The target is Immunity protein 10 from Flavobacteriales, possibly a single domain of it.

Target sequence: MDFIAKEISISDEGFGITISICQKEDKYNPNIDLSFEEIVNSMGKYILLQKTYAEDEFETDYYYFESHDKDNCGELDDYEIVLSHSEFIIKAPNFKYKIGIDSDSILFDELKQALQYFTKDKGKLIVL

Starting nanobody (VHH), numbered sequentially along the chain: EVQLVESGGGLVQAGGSLRLSCVASGITSPSFHMAWYRQPPGNERDWVATILALSTTYADSVKGRFTVSRDNAKNTLYLQMNSLEPEDTATYYCWDGKYKIWGQGTLVTVSS

Predicted complex (target, then binder):
């Protein structure tokens, strides 16, 4: 278990869809002058998934991953997501995150639907 | 060399909308801390909104009207401005907290 999520967010950005899973609630005060390291430490553990839609037929959708681990960010090519009511797992060649979640049926269905959309043309989703 | 370039400013009627863009170039690693500021004519630069990783926060004067987002495929920070008011007239600046740099600004003029 890498962390337990306190906040899950799903947003349609117009240009794409963003899914975030965070250990801490958003309580950071942006007016505090912190060093980069202090800012990263104050955010807690998290992951971000973002699908950016192709703008025309000559492009493809872009699949982005980011986490609190600075080295584990960039384009996703080969990945699998396992979702249950109590866990979210993402596996890629270079990393794996196992995240505890506490979802009710409404949140679970929203997350499942967003992940189905995120994995429709790339990656794999397994729902337990 | 890291550079930020804002665009999307212009003249808009009160109640209208604009989307500003801030494109980052020359970056070697992601910046999780970025912000929008604005400088009204004859005034000092005021904080508008911040994105810190996935967390967004807004100045009270723009809450519910402005939304910040980040397109990581294009290294672009957006500011969606809705329900614009004449008091929103300013030069808007993008700021990167990792590299401690500013863009050159884009002018937004809201007419009544």

All structures and binding outcomes here are computed predictions, and none is an experimental measurement.

The first variant changes S to A at position 55, in the binder's CDR2, where the serine hydrogen-bonds to target D26. Predicted binding is unchanged, and the starting design remains the running best. The alanine rests against target Y28, while binder D71 gains contact with target T52 and binder K74 forms a salt bridge with target E59. The serine's hydrogen bond appears dispensable, or these gains offset its loss.

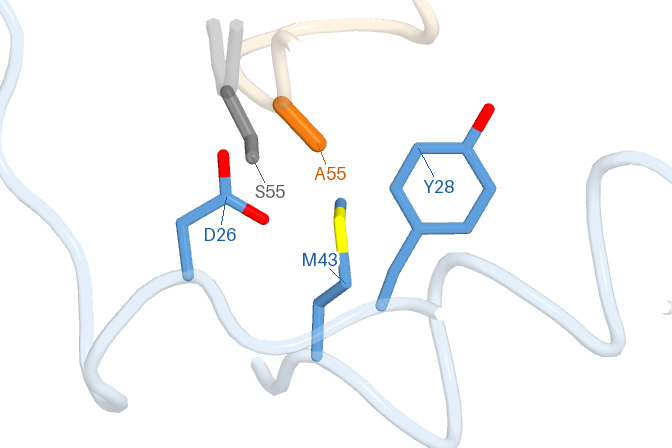
S to A at position 55 near target D26, Y28 and M43, with the old side chain gray, the new one orange and target residues blue. The close-ups each come from a single predicted structure, whose polar contacts are dashed; the text follows the consensus of the predictions, so the two can differ.

Two mutations come together next: F to G at position 32 in CDR1, and L to D at position 54 in CDR2. The phenylalanine lies against target F36 and E66, and the leucine against target S20, Y46 and L48. Predicted affinity is lower, and neither mutation is kept. The variant cannot be placed on the target reliably, so its contacts are unknown. Removing an aromatic ring and bringing a charge to a largely nonpolar patch could each be costly, but their effects cannot be separated.

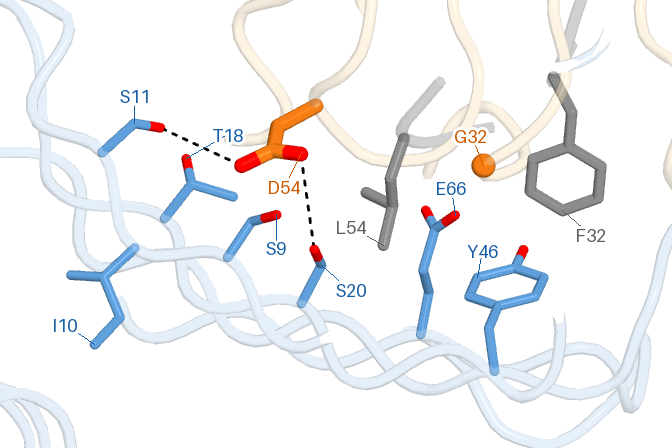
L to D at position 54 and F to G at position 32, with target residues including S20, Y46 and E66.

Another pair is P to R at position 30 in CDR1 and L to P at position 54. The original proline only grazes target Y64, while the leucine meets target S20, Y46 and L48. Predicted binding is stronger, and this variant becomes the running best. Binder R30 lies along target Y64 and hydrogen-bonds to it, and binder P54 sits against target S20, C22 and Y46. In the framework, binder S69 gains contact with target E13 and F15. The arginine offers reach, and the proline a compact nonpolar ring that may stiffen CDR2, though this variant alone cannot say which matters.

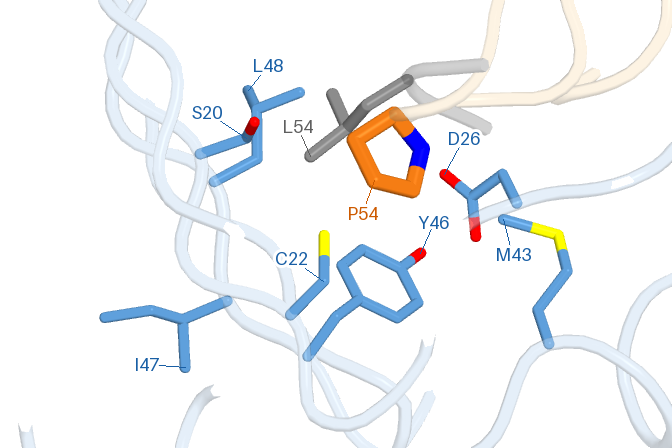
L to P at position 54, with target residues including S20, C22, Y46 and L48.

The reversion R to P at position 30 removes the arginine that hydrogen-bonds to target Y64, while leaving binder P54 in place. There is no appreciable change in predicted affinity, and the running best keeps R30. The restored proline only brushes target Y64. Since this variant differs from the start at position 54 alone, the earlier gain most likely comes from P54.

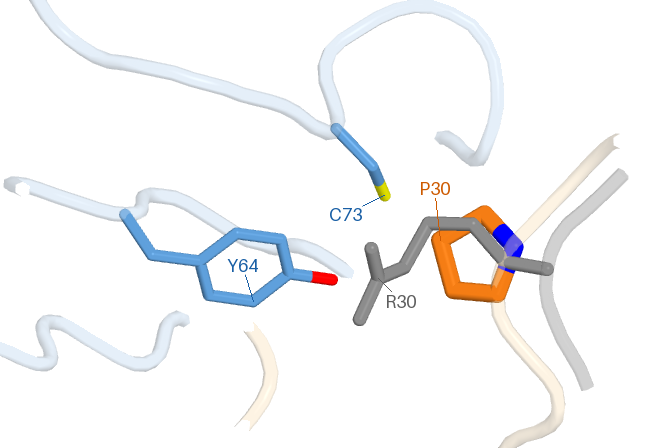
R to P at position 30, beside target Y64 and C73.

Back in CDR1, F to P at position 32 replaces a ring that now touches target F36 and K70. Predicted binding is sharply reduced, and the mutation is dropped. No dependable bound arrangement emerges. Proline has little reach and restricts the backbone, so it may both give up the contact with target F36 and distort the loop.

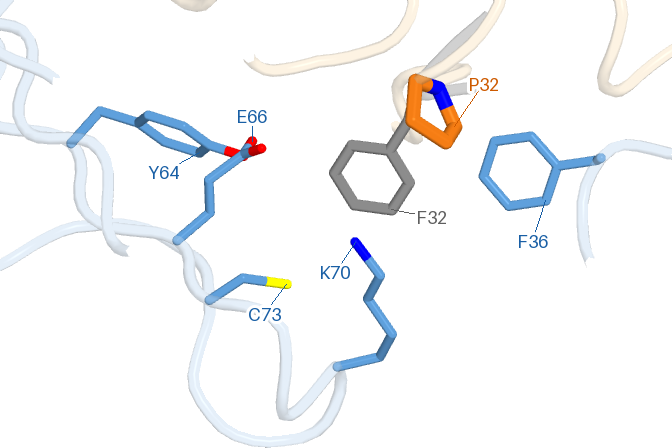
F to P at position 32, overlaid on the earlier design's pose, with target residues including F36, E66 and K70.

At the same site, F to L at position 32 again replaces the ring lying against target F36 and K70. This mutation is predicted to boost binding and joins the running best. The leucine keeps the contact with target F36 but loses the one with K70. Added contact therefore does not explain the gain. A smaller hydrophobic side chain may simply fit more easily, while still providing the reach that glycine and proline lack.

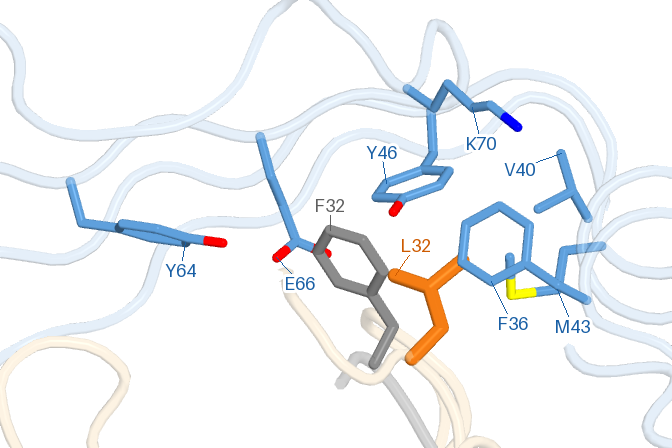
F to L at position 32, with target residues including F36, Y46, E66 and K70.

In CDR2, A to G at position 53 removes a methyl group that sits against target M43 and Y46. Predicted affinity is higher, and G53 is carried forward. The glycine makes only faint contact with target M43, Y46, L48 and E66. The benefit may lie in the backbone: glycine can adopt angles that other residues disfavor, which could help the loop turn next to binder P54. It may also relieve crowding.

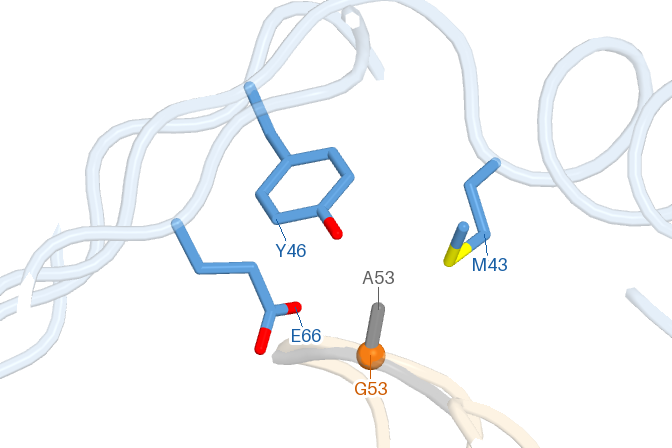
A to G at position 53, near target M43, Y46 and E66.

The next variant combines P to N at position 54 with S to V at position 55. In the running best, the proline rests on target C22 and Y46, and the serine touches target D26. Predicted binding is much weaker, so both are discarded. The valine still meets target D26, but the asparagine only skims target S20, C22, M43, Y46 and L48. Losing the proline's close nonpolar fit is a plausible cause, although the valine may contribute too.

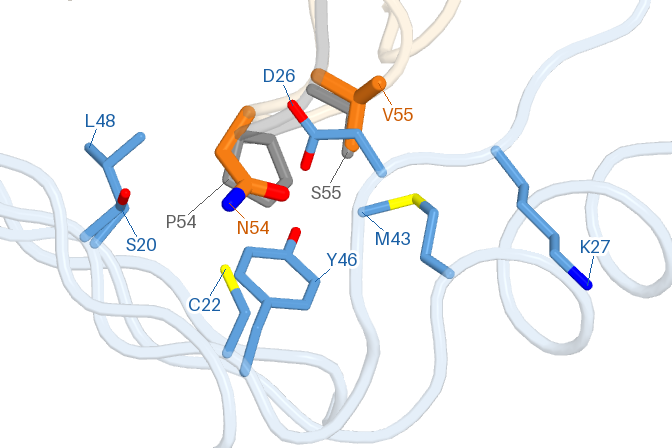
P to N at position 54 and S to V at position 55, with target residues including C22, D26 and Y46.

In CDR3, K to H at position 100 replaces a lysine that forms a salt bridge with target D33. Predicted affinity stays about level, and the running best retains K100. The histidine hydrogen-bonds to the same aspartate. A full positive charge seems unnecessary here, perhaps because a hydrogen bond serves about as well.

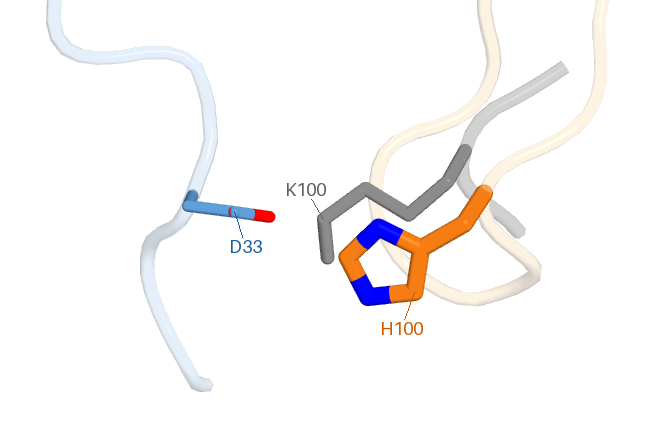
K to H at position 100, beside target D33.

G to P at position 53 alters the glycine that lies in light contact with target M43, Y46, L48 and E66. This is predicted to diminish binding greatly, and G53 stays. The proline grazes the same target residues, while binder K100 loses its salt bridge with target D33. The local contacts do not account for so large a drop. With glycine favored over both alanine and proline, a need for backbone freedom or minimal bulk is the likelier explanation.

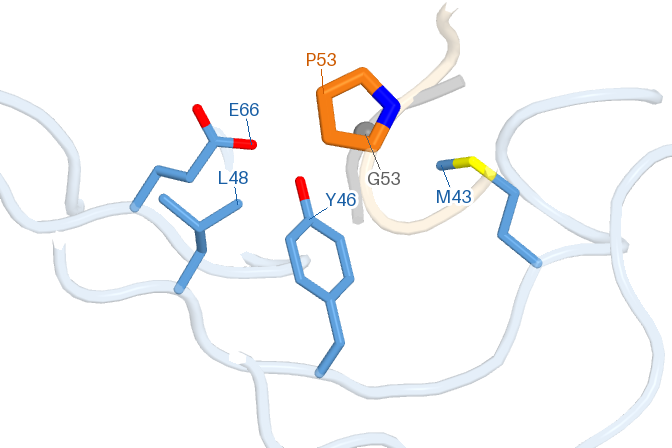
G to P at position 53, among target M43, Y46, L48 and E66.

Further along CDR2, T to I at position 57 replaces a threonine that leans on target Y28. The variant leaves predicted binding essentially as it was and is not adopted. The isoleucine leans on the same tyrosine. Both side chains are beta-branched, and that shared shape may be all this contact needs.

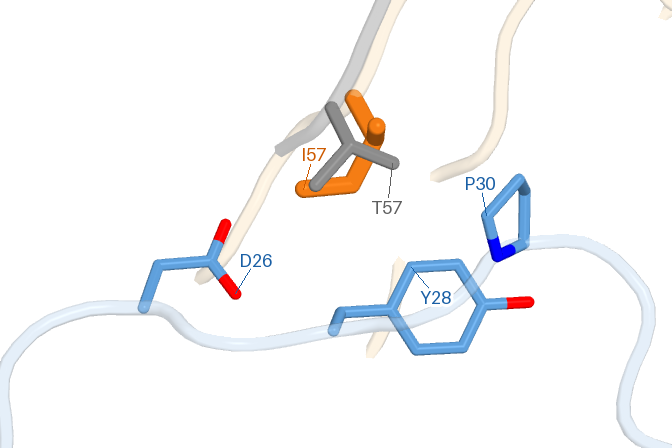
T to I at position 57, near target D26, Y28 and P30.

L to I at position 32 is paired with T to H at position 56 in CDR2. The leucine contacts target F36 and I39, and the threonine is only just within reach of target D26. Predicted affinity is about the same, so the running best stands. The isoleucine keeps the leucine's partners and adds target E66, the histidine remains marginal at target D26, and binder S69 loses contact with target E13. Position 32 appears to accept either medium-sized aliphatic residue.

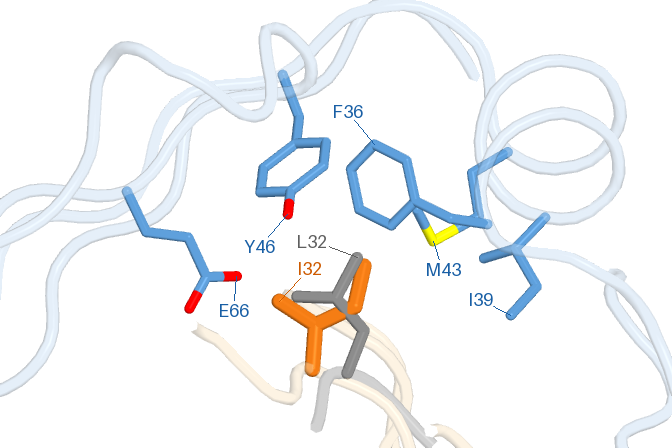
L to I at position 32, with target F36, I39, M43, Y46 and E66.

I to L at position 51 changes a CDR2 residue that has no consistent contact with the target. Predicted binding is unchanged, and I51 is retained. The leucine makes no lasting contact either, as might be expected of a conservative swap in a side chain that probably faces the nanobody's own core.

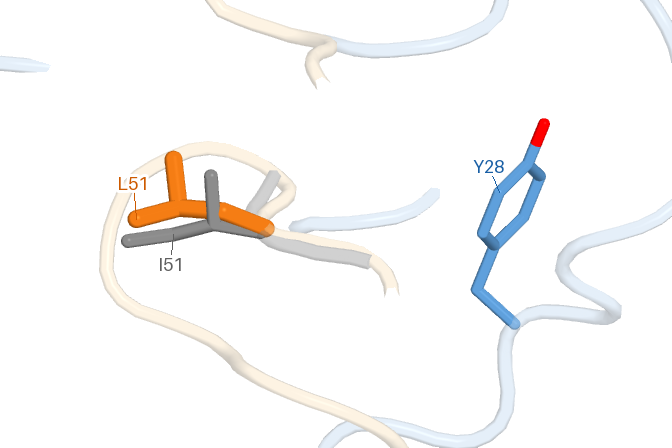
I to L at position 51, shown with target Y28.

Also in CDR2, L to F at position 52 comes with S to G at position 55. The leucine nestles against target Y28, I39 and M43, and the serine touches target D26. Predicted binding holds roughly steady, and neither mutation is carried forward. The phenylalanine meets target K27 and M43, while the glycine has no persistent partner. Binder Y37 gains contact with target I32, but binder W47 leaves target P30 and binder K100 loses its salt bridge with target D33. The pair seems to trade contacts without net benefit.

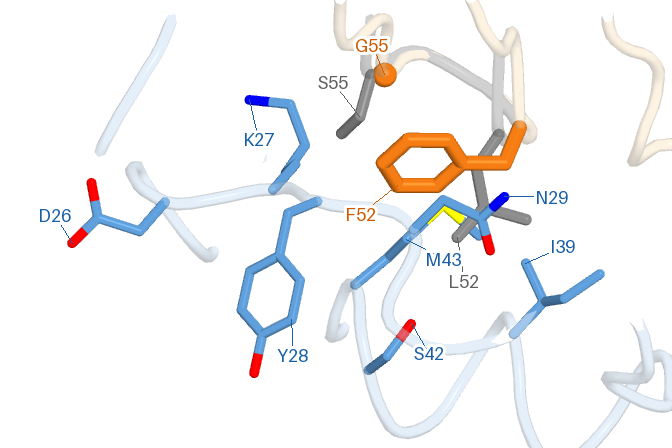
L to F at position 52 and S to G at position 55, with target residues including D26, K27, Y28, I39 and M43.

P to S at position 54, on its own, replaces the ring resting on target C22 and Y46. Predicted affinity is far lower, and the running best keeps P54. The serine only brushes target S20, C22, M43, Y46 and L48. In CDR3, binder K98 reaches target F36 and binder K100 hydrogen-bonds to the backbone of target L34, but these gains evidently do not compensate. Together with the aspartate and asparagine variants, this suggests that the patch favors a nonpolar side chain, while proline's edge over leucine may come from its compactness or rigidity.

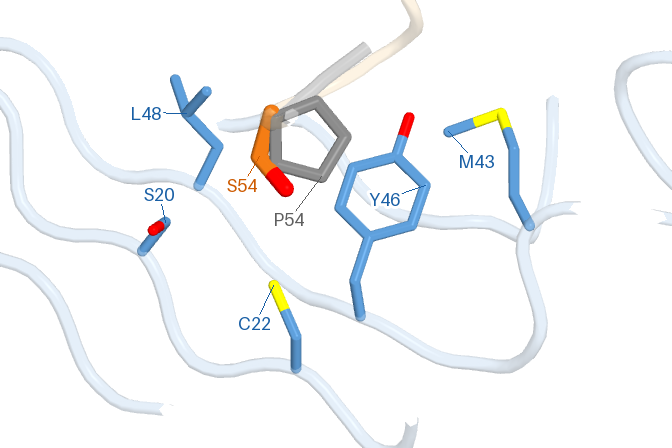
P to S at position 54, among target S20, C22, M43, Y46 and L48.

L to V at position 52 is combined with K to D at position 98 in CDR3. The leucine touches target Y28, I39 and M43, whereas the lysine has no regular partner. Predicted binding is improved, and both mutations enter the running best. The valine stays against target I39 and M43, and the aspartate makes no stable contact. Binder R30 gains hydrogen bonds to target Y46 and the backbone of target D69, and binder Y37 meets target I32. A shorter side chain at 52 may let the binder settle differently, but the charge reversal at 98 could also contribute, and neither is tested alone.

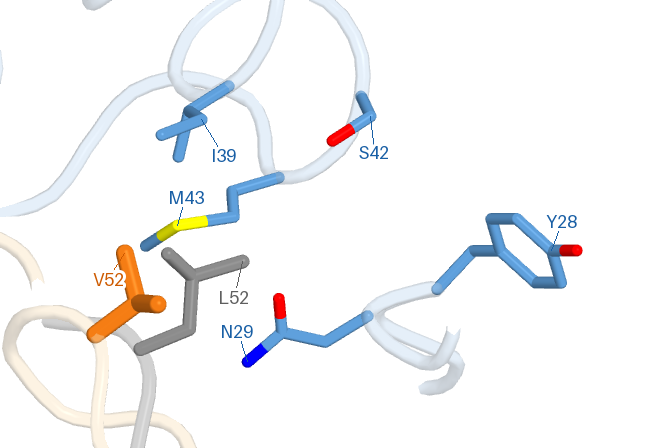
L to V at position 52, with target residues including Y28, I39 and M43.

R to P at position 30 is now paired with S to A at position 55. The arginine lies against target E66, K70 and C73, forms a salt bridge with E66, and hydrogen-bonds to target Y46 and the backbone of S67 and D69. The serine only grazes target K27. Predicted affinity shows no clear change, so R30 and S55 remain. The binder shifts on the target, with the proline against target Y64 and C73 and the alanine just brushing target M43. Binder L32 picks up target E66 and K70, while binder T57 leaves target N29. This rearrangement may make up for the arginine's lost network, a reminder that a heavily connected residue need not be essential.

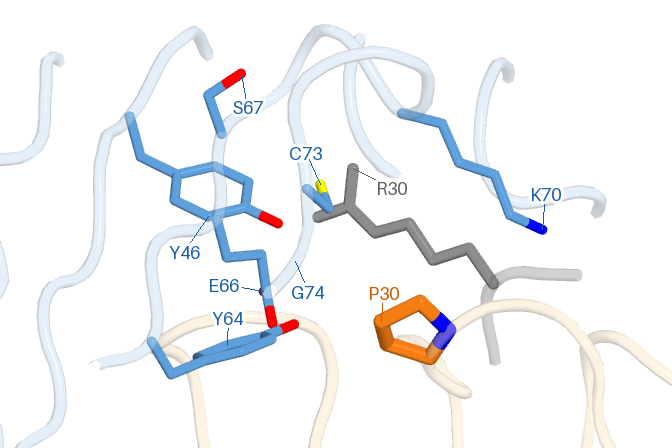
R to P at position 30, with target residues including Y46, Y64, E66, S67, K70 and C73.

The overall best design carries R30, L32, V52, G53, P54 and D98. Its predicted binding is far stronger than that of the starting nanobody, and its interface is modelled with confidence.

Final sequence: EVQLVESGGGLVQAGGSLRLSCVASGITSRSLHMAWYRQPPGNERDWVATIVGPSTTYADSVKGRFTVSRDNAKNTLYLQMNSLEPEDTATYYCWDGDYKIWGQGTLVTVSS

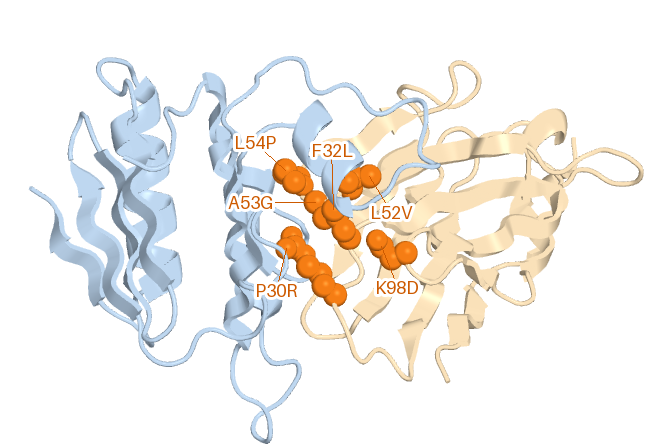
The final complex, with the target pale blue, the binder pale orange and side chains that differ from the start as orange spheres.

Against this target, the predictions favor a compact CDR2 fitted to the largely nonpolar surface of target C22, I39, M43 and Y46. The clearest preferences are proline at binder position 54 and glycine at 53, with valine at 52 favored in combination with D98. At binder position 32, leucine is preferred to phenylalanine and isoleucine appears comparable, although L32 is not among the final model's main contacts. Binder R30 makes extensive polar contacts around target Y46 and E66, yet proline serves about as well. Binder positions 51, 55, 56, 57 and 100 tolerate modest changes without predicted gain.

The framework supplies much of the remaining interface. Binder R70 and N72 form backbone hydrogen bonds with target Q50, and binder D71 hydrogen-bonds to target T52. Binder A73 lies against target T52 and Y62, binder K74 pairs with target E55, and binder Y78 rests on target F15. Nearer the loops, binder H33 meets target I39 and binder Y37 meets target I32. None of these binder residues is mutated, so the case for keeping them rests on modelled contacts alone. The predictions argue against proline at binder positions 32 and 53, against small polar residues at 54, and, less certainly, against glycine at 32.